Q: The target is an SbsA Ig-like domain-containing protein from Cystobacterineae.

Target sequence: MRRLLWVGLLGCAGCLEPGDPFLSAADTKPPEVVSTEPGPGGTVSARGTVQILFSERMETRTLRPGIAVFEGRVEVPLTVTAPPELEGEDGVERGDVPSTITVSAEAGSFTPGTAYTLVLRTLLTDSQGNPLAQEVRVPFRTEP

Starting binder sequence: SEYRIEFVKRKLEEMESKREFLKAVYILIVIYRNKPREEAERIFYEMYEYIRDVLRRKGLSLDWLKSFARLFIKYVLLQ

Predicted structure:
């Protein structure tokens, strides 16, 4: 983020006012991945789910393109579920309330005894459009 | 896992506003609302003491501790 430095106006007509920030103090912090279940190198039942806890509310329409699971180079078709979210109380914006995203194989099961990689892409944004700062990759396995 | 609690504790050490404080509180709530009641109760008392100490060290309002307790009780312990 580049801070604009303003210089006093010296009678220049049509110039922007130096020293006045154009952008509000709106929060532009990227969302974060708090945890996954399974965690890195962890194991889950082949018929189970993968859960992702984000630090804040995520933009729903970015979930499907932003979340992938790979077996090697092969992308697994997924069902992505955004569960009902907690409503914030007074003084807490709905966008600040975190959510858990649930991921399962669309076919109903991953392959047992198999290594996978969960990929969380920078297409994922919070409700304000701030993208995930960097791609997150989480290796996991299914039980035999 | 314990790294989720470390995430929350880091956010509590970094925060300087009630908004940031409450974001961390809601993360903790989401972590524990589906945990067994006994585990959630142990974490409540542990985090109550931790948050109190953090607020004192940072010179922040202890009224925020009351907000933590009310929200955690409401959304985790009394649900």
């Amino acid at each position: 983020m580049r801070r604009l430095l303003w210089v006093g106006l010296l009678g220049c007509a049509g110039c922007l006012e130096p020293g006045d920030p154009f952008l509000s103090a709106a929060d532009t912090k990227p969302p974060e991945v708090v945890s996954t279940e399974p965690g890195p190198g962890g194991t889950v039942s082949a018929r189970g789910t993968v859960q992702i806890l984000f630090s804040e509310r995520m933009e729903t329409r970015t979930l499907r393109p932003g979340i992938a699971v790979f077996e090697g180079r092969v992308e697994v078709p997924l069902t992505v579920t955004a569960p009902p979210e907690l409503e914030g109380e007074d003084g807490v914006e709905r966008g600040d309330v975190p959510s858990t995203i649930t991921v399962s194989a669309e076919a109903g099961s991953f392959t047992p005894g198999t290594a996978y990689t969960l990929v969380l892409r920078t297409l994922l944004t919070d409700s304000q459009g701030n993208p995930l700062a960097q791609e997150v990759r989480v290796p996991f396995r299914t039980e035999p | 896992s314990e790294y989720r609690i470390e995430f929350v504790k880091r956010k509590l050490e970094e925060m300087e506003s009630k908004r940031e404080f409450l974001k961390a509180v809601y993360i903790l709530i989401v972590i524990y609302r589906n945990k067994p009641r006994e585990e959630a109760e142990r974490i409540f008392y542990e985090m109550y003491e931790y948050i109190r100490d953090v607020l004192r060290r940072k010179g922040l309002s202890l009224d925020w501790l009351k907000s933590f307790a009310r929200l955690f009780i409401k959304y985790v312990l009394l649900q």

A: All the structures and outcomes here are computed predictions, with no experimental check.

Q: Do the binder mutations K18R and Y75Q weaken binding?

A: No, they are predicted to strengthen it, and this candidate becomes the baseline. In helix 4, Y75 packs against the target's L86 and E89 and hydrogen-bonds to E89. The smaller Q75 still rests on E89 but bonds to the backbone of E87 instead. In helix 2, R18 grazes the target's D90, whereas K18 has no steady contact. Either mutation could account for the gain.

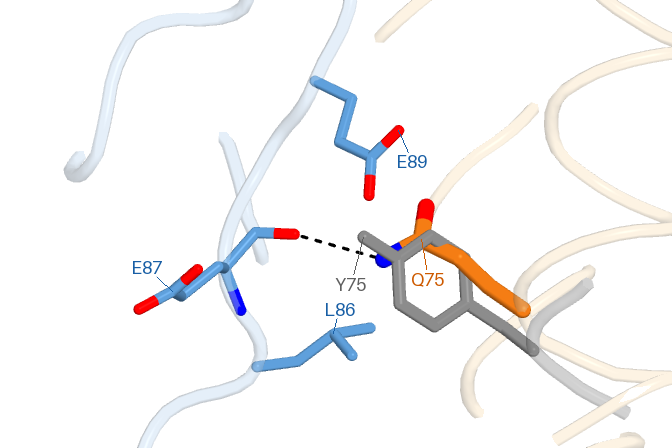
Y75Q is shown near the target's L86, E87 and E89, with the old side chain gray, the new one orange and target residues blue. Dashes in these pictures mark polar contacts in a single prediction; the description keeps to bonds found in a majority of the models.

Q: Tell me whether the L22R, R70K, L71K candidate gains or loses affinity.

A: It loses a great deal of predicted affinity, with no reliable placement on the target. In the baseline, L22 packs against the target's V92, R70 forms a salt bridge with D90, and L71 brushes E89 and D90. A charge facing the greasy V92 may be costly, though the helix 4 mutations could contribute.

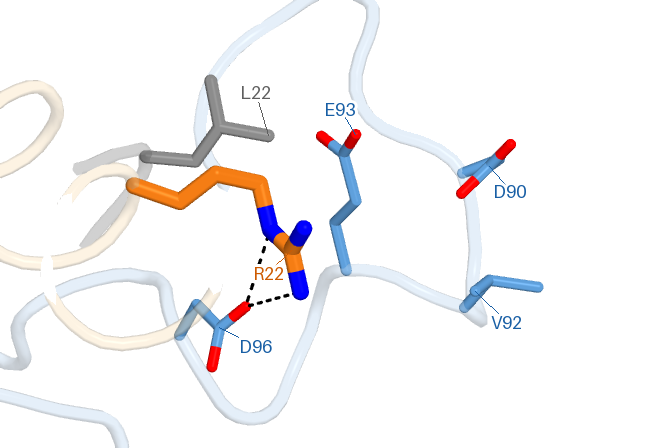
L22R is shown with the target's D90, V92, E93 and D96.

Q: If R19H, Y26N and V30S were made, would binding suffer?

A: Yes, predicted binding would suffer badly, and no convincing complex emerges. All three sit in helix 2. R19 pairs with the target's E93 and D96, V30 touches P98, and Y26 lies across L86, G88, V92 and V97 while hydrogen-bonding to the E89 backbone. Shorter polar side chains probably give up both charge pairing and nonpolar burial.

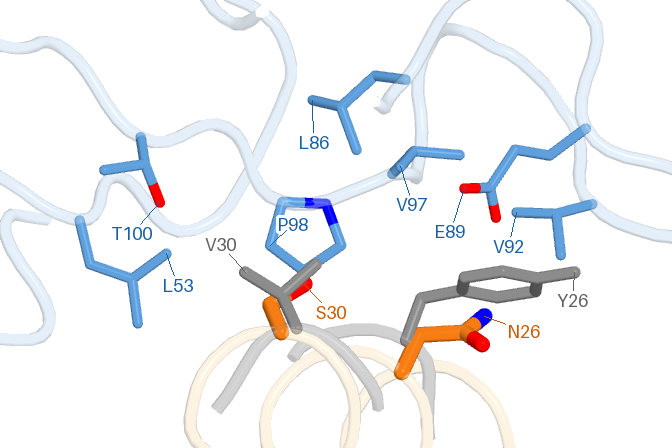
Y26N and V30S are shown with target residues including L86, E89, V92 and P98.

Q: Is binding lower or higher after S17T, L22V and W64F?

A: Higher, by prediction, so this is the new baseline. V22 packs against the target's V92 just as L22 does, keeping that contact nonpolar. Position 17 in a loop and position 64 in helix 4 make no steady target contact before or after, so the contacts leave the gain unexplained.

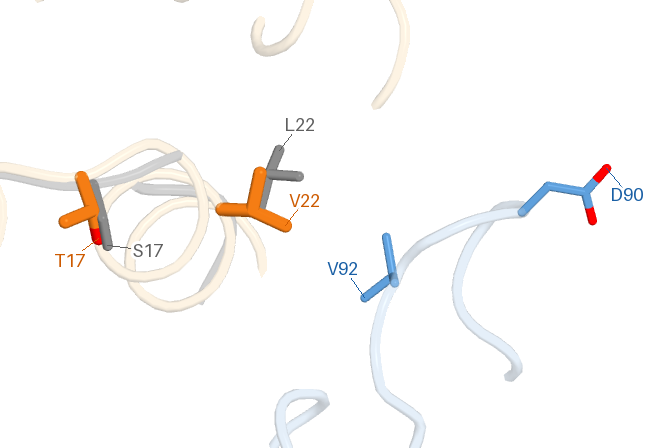
L22V and S17T are shown with the target's D90 and V92.

Q: Do R19K and Q75N weaken binding?

A: Yes, the modelled weakening is large. K19 keeps the salt bridge to the target's D96 but loses arginine's packing there. The shorter N75 drops the bond to the E87 backbone and only skims L86. Elsewhere, the binder's Y26 picks up that backbone bond, but K23 loses its bridge to the target's E56 and K74 stops packing on E89. Preserving charge or an amide group seems insufficient when shape and reach change.

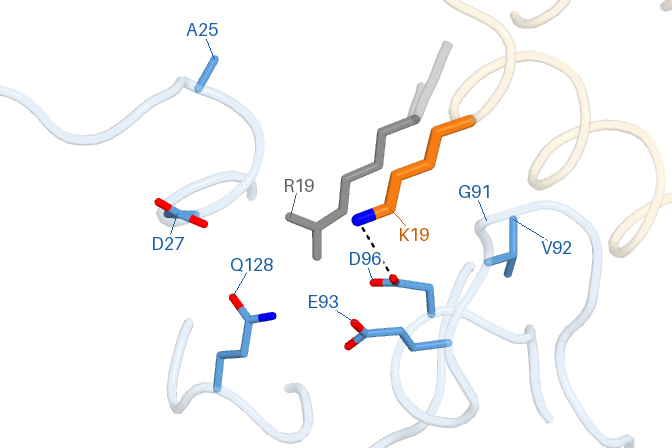
R19K is shown with target residues including D27, E93 and D96.

Q: Tell me whether the R4I, K74F candidate gains or loses affinity.

A: Predicted affinity drops steeply, and the binder finds no dependable position. R4 in helix 1 rests on the target's S35, while K74 in helix 4 packs against E89 and pairs with its charge. Both replacements offer hydrocarbon to polar partners, a plausible mismatch at either site.

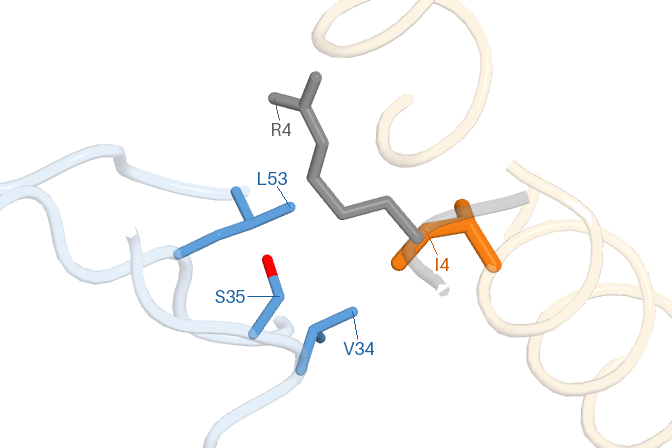
R4I is shown with the target's V34, S35 and L53.

Q: If Y26L and L71Y were made, would binding suffer?

A: Yes, it is expected to suffer severely. Y26 spans the target's L86, G88, V92, V97 and P98 and bonds to the E89 backbone, but L26 retains only P98. Y71 packs against E89 as L71 does. The binder's V22 also loses the target's V92, and F7 loses S55. The missing ring and hydroxyl at 26 are the likelier cause, though that mutation is not tested alone.

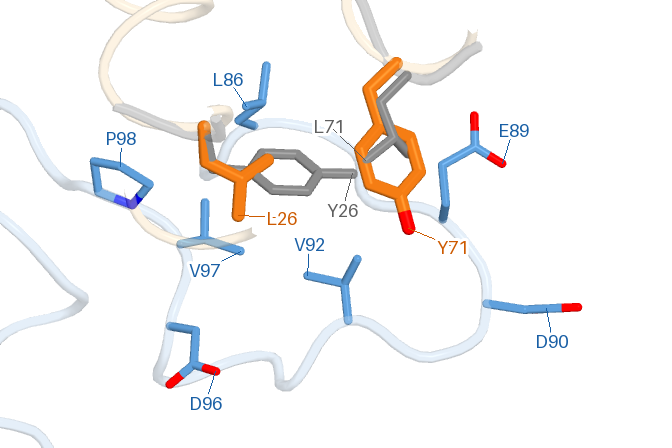
Y26L and L71Y are shown with target residues including L86, E89, V92 and P98.

Q: Is binding lower or higher after Y3Q, F7Y and I43V?

A: Neither; it is predicted to be essentially the same, and the baseline stays. In helix 1, Q3 gives up tyrosine's contact with the target's S35. Y7 keeps E32 and V34, loses S55 and adds a hydrogen bond to E32, while the binder's R10 loses its bridge to E32. Position 43 in helix 3 has no steady target contact either way. The gains and losses may cancel.

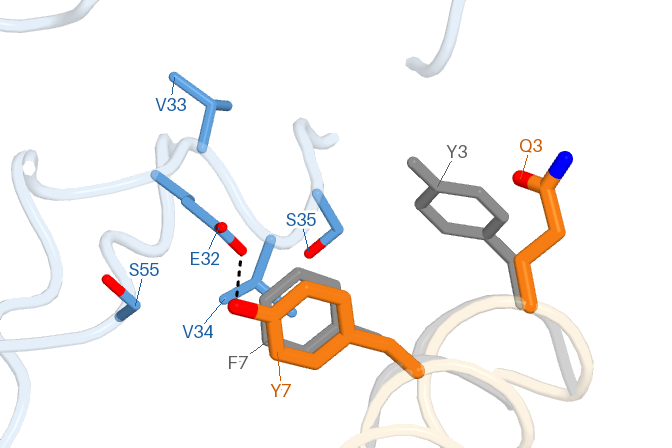
F7Y and Y3Q are shown with the target's E32, V33, V34, S35 and S55.

Q: Do Y3H, Y26M and I31Y weaken binding?

A: Yes, the prediction is weaker. H3 stays on the target's S35 and adds a bond to the V34 backbone, and Y31 touches L53 as I31 does. M26 keeps V92 and P98 but loses L86, G88, V97 and the E89 backbone bond. The binder's R4 and R70 gain hydrogen bonds, while R10 and Q75 lose their polar links. The reduced coverage at 26 may outweigh the additions.

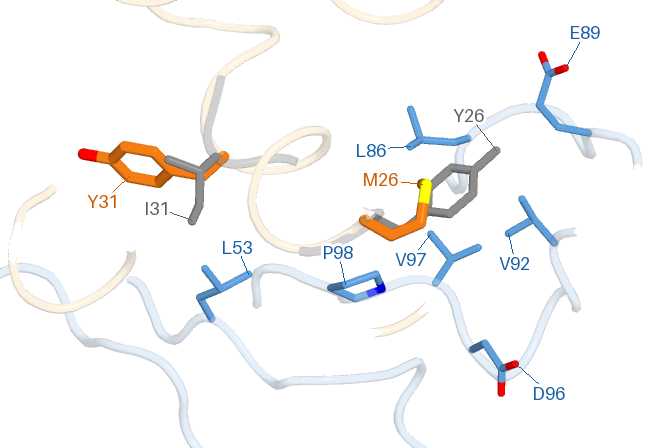
Y26M and I31Y are shown with target residues including L53, L86, V92 and P98.

Q: Tell me whether the A24V, L62E candidate gains or loses affinity.

A: It loses affinity in the prediction. Neither position 24 in helix 2 nor 62 in helix 4 has steady target contact before or after. Yet the binder's F7 loses the target's S55, and Y26 loses V97. Extra bulk or a new charge may disturb how the helices fit together, but the contacts do not establish a cause.

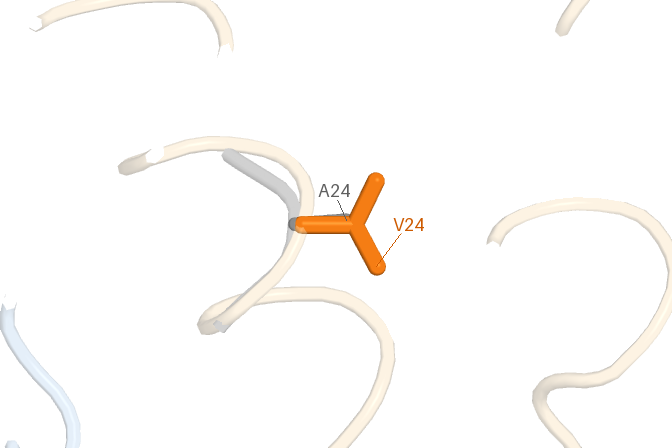
A24V is shown with no target residue close enough to be drawn.

Q: If Y3F, F7L and K23R were made, would binding suffer?

A: Yes, modelled binding would fall sharply. F3 loses the target's S35 and only brushes V34. L7 keeps V34 but loses E32 and S55. In helix 2, R23 retains lysine's bridge to E56 and its packing on D96, while trading a bridge with D27 for one with D96. Thinner coverage by helix 1 could explain the drop, though R23 may share the blame.

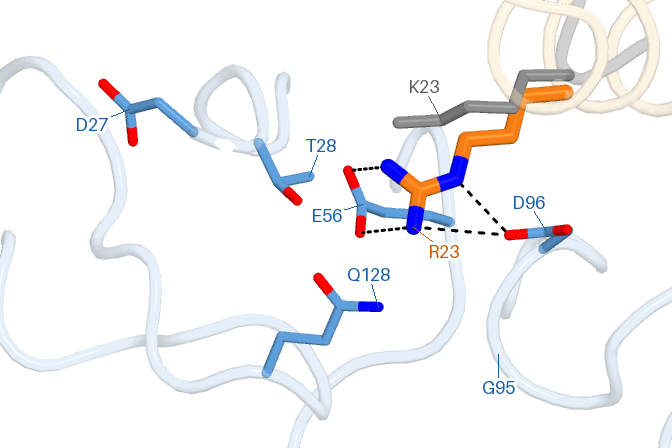
K23R is shown with target residues including D27, E56 and D96.

Q: Is binding lower or higher after R19W and I27V?

A: Much lower in the prediction, with no trustworthy bound arrangement. In the baseline, R19 packs and forms a salt bridge with the target's D96, and I27 sits against V34, S55 and P98. Tryptophan cannot supply the charge, and valine may be too short to fill that space.

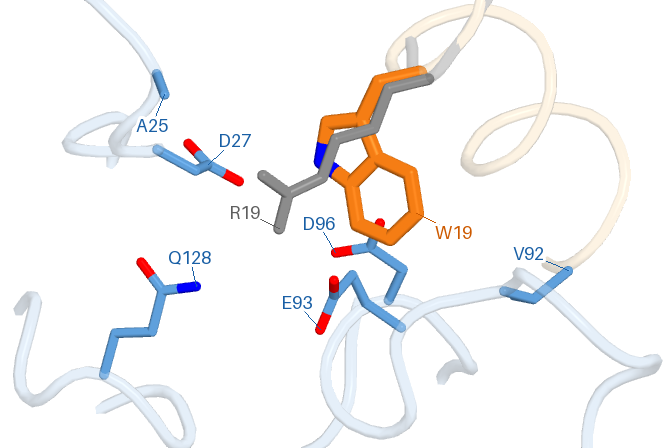
R19W, laid onto the baseline's pose, is shown with target residues including D27, E93 and D96.

Q: Do R4L, R19I and R33Y weaken binding?

A: Yes, greatly, according to the prediction, which cannot place the binder with confidence. The original arginines meet the target's S35, D96 and L86, respectively. Losing the bridge from 19 to D96 is a plausible cause, but removing three positive charges may also matter more broadly against this acidic surface.

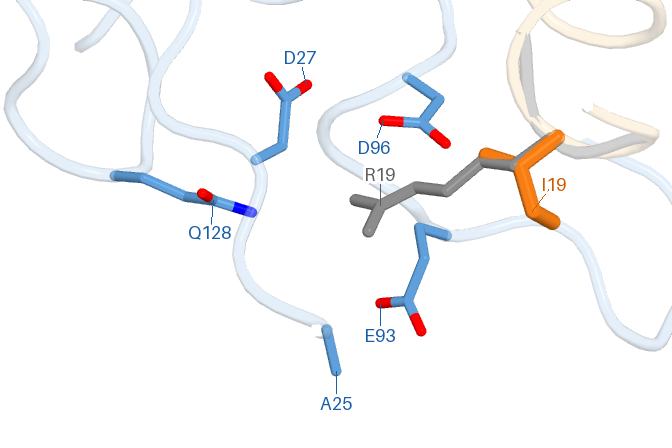
R19I, laid onto the baseline's pose, is shown with target residues including D27, E93 and D96.

Q: Tell me whether the R4E candidate gains or loses affinity.

A: It gains predicted affinity and becomes the baseline. R4 only packs against the target's S35, while E4 both packs and hydrogen-bonds there. A carboxylate is a good acceptor for a serine hydroxyl, which probably explains the benefit of this single mutation.

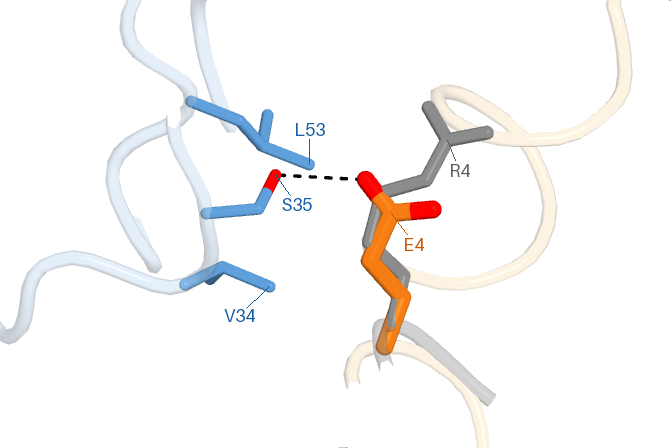
R4E is shown with the target's V34, S35 and L53.

Q: If I27S were made, would binding suffer?

A: Yes, predicted binding would suffer heavily, and no credible complex forms. I27 in helix 2 packs against the target's V34 and S55. Small, polar serine would probably leave a gap there, suggesting that this position needs nonpolar bulk.

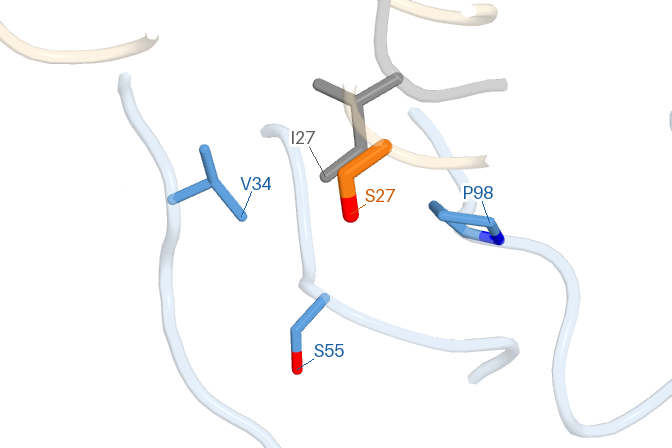
I27S is shown with the target's V34, S55 and P98.

Q: Is binding lower or higher after E4H?

A: Far lower, as computed. H4 loses glutamate's hydrogen bond and packing with the target's S35, making only glancing contact with it and V34. Since arginine also manages to pack there, a long, flexible polar side chain may fit better than a ring.

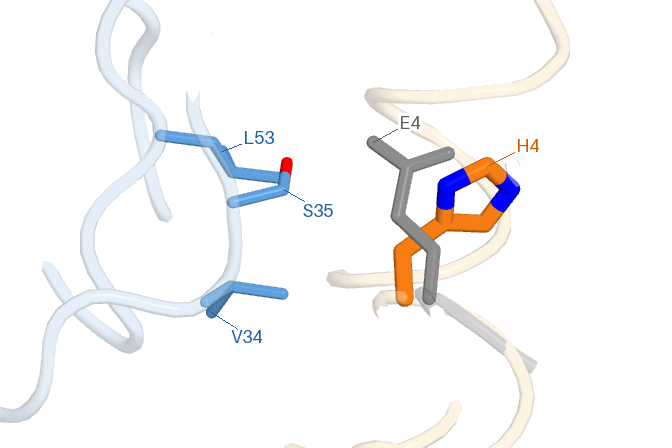
E4H is shown with the target's V34, S35 and L53.

Q: Do R33L and K74E weaken binding?

A: Yes, they are predicted to weaken it greatly. L33 in helix 2 keeps arginine's contact with the target's L86. E74, however, replaces lysine's packing and salt bridge with a negative charge close to the target's negative E89. The binder's Y26 also loses G88 and V97, and I31 loses L53. Repulsion is the likely cause, though the mutations are not separated.

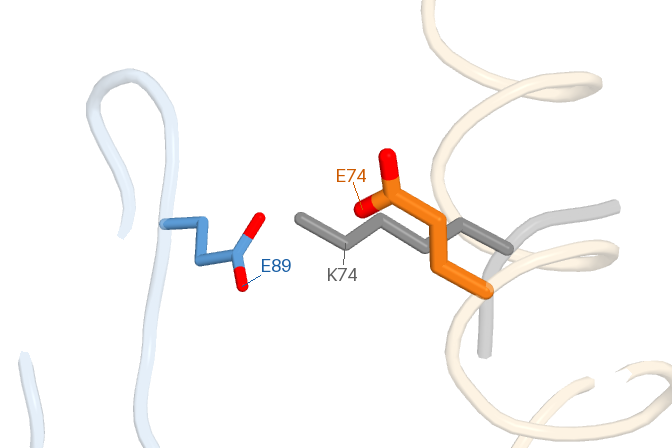
K74E is shown with the target's E89.

Q: Which design comes out best overall?

A: The one carrying R4E, S17T, K18R, L22V, W64F and Y75Q. Its interface is modelled with confidence, and its predicted binding is far better than the starting binder's.

Final sequence: SEYEIEFVKRKLEEMETRREFVKAVYILIVIYRNKPREEAERIFYEMYEYIRDVLRRKGLSLDFLKSFARLFIKQVLLQ

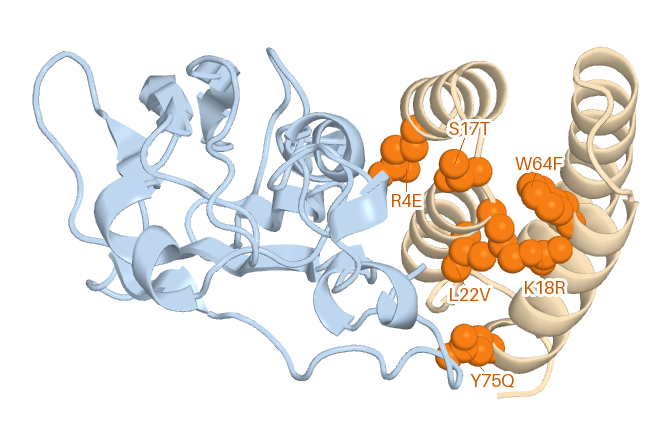
The final complex shows the target in pale blue, the binder in pale orange and the side chains that differ from the start as orange spheres.

Q: What does this target want from a binder?

A: The predictions favor a nonpolar center on helix 2. The binder's Y26 covers the target's L86, G88, V92 and V97 and bonds to the E89 backbone. Around it, I27 meets the target's V34 and S55, while V22, V30 and I31 meet V92, P98 and L53.

They also favor positive charges facing the target's acidic residues: the binder's R19 at D27 and D96, K23 at E56, K11 at E32, and R70 and K74 at E89. Helix 1 is best served by an aromatic ring at 7, over the target's E32 and V34, and by glutamate at 4, bonding to S35. In helix 4, glutamine at 75 has the reach to bond with the target's E87 backbone.

The predictions argue against shrinking the binder's Y26 or I27, replacing R19, removing the positive charge at 74, or putting histidine at 4. Even mutations away from the interface can carry a cost. Only R4E, E4H and I27S are seen in isolation, so the other preferences are inferred from contacts and from groups of mutations.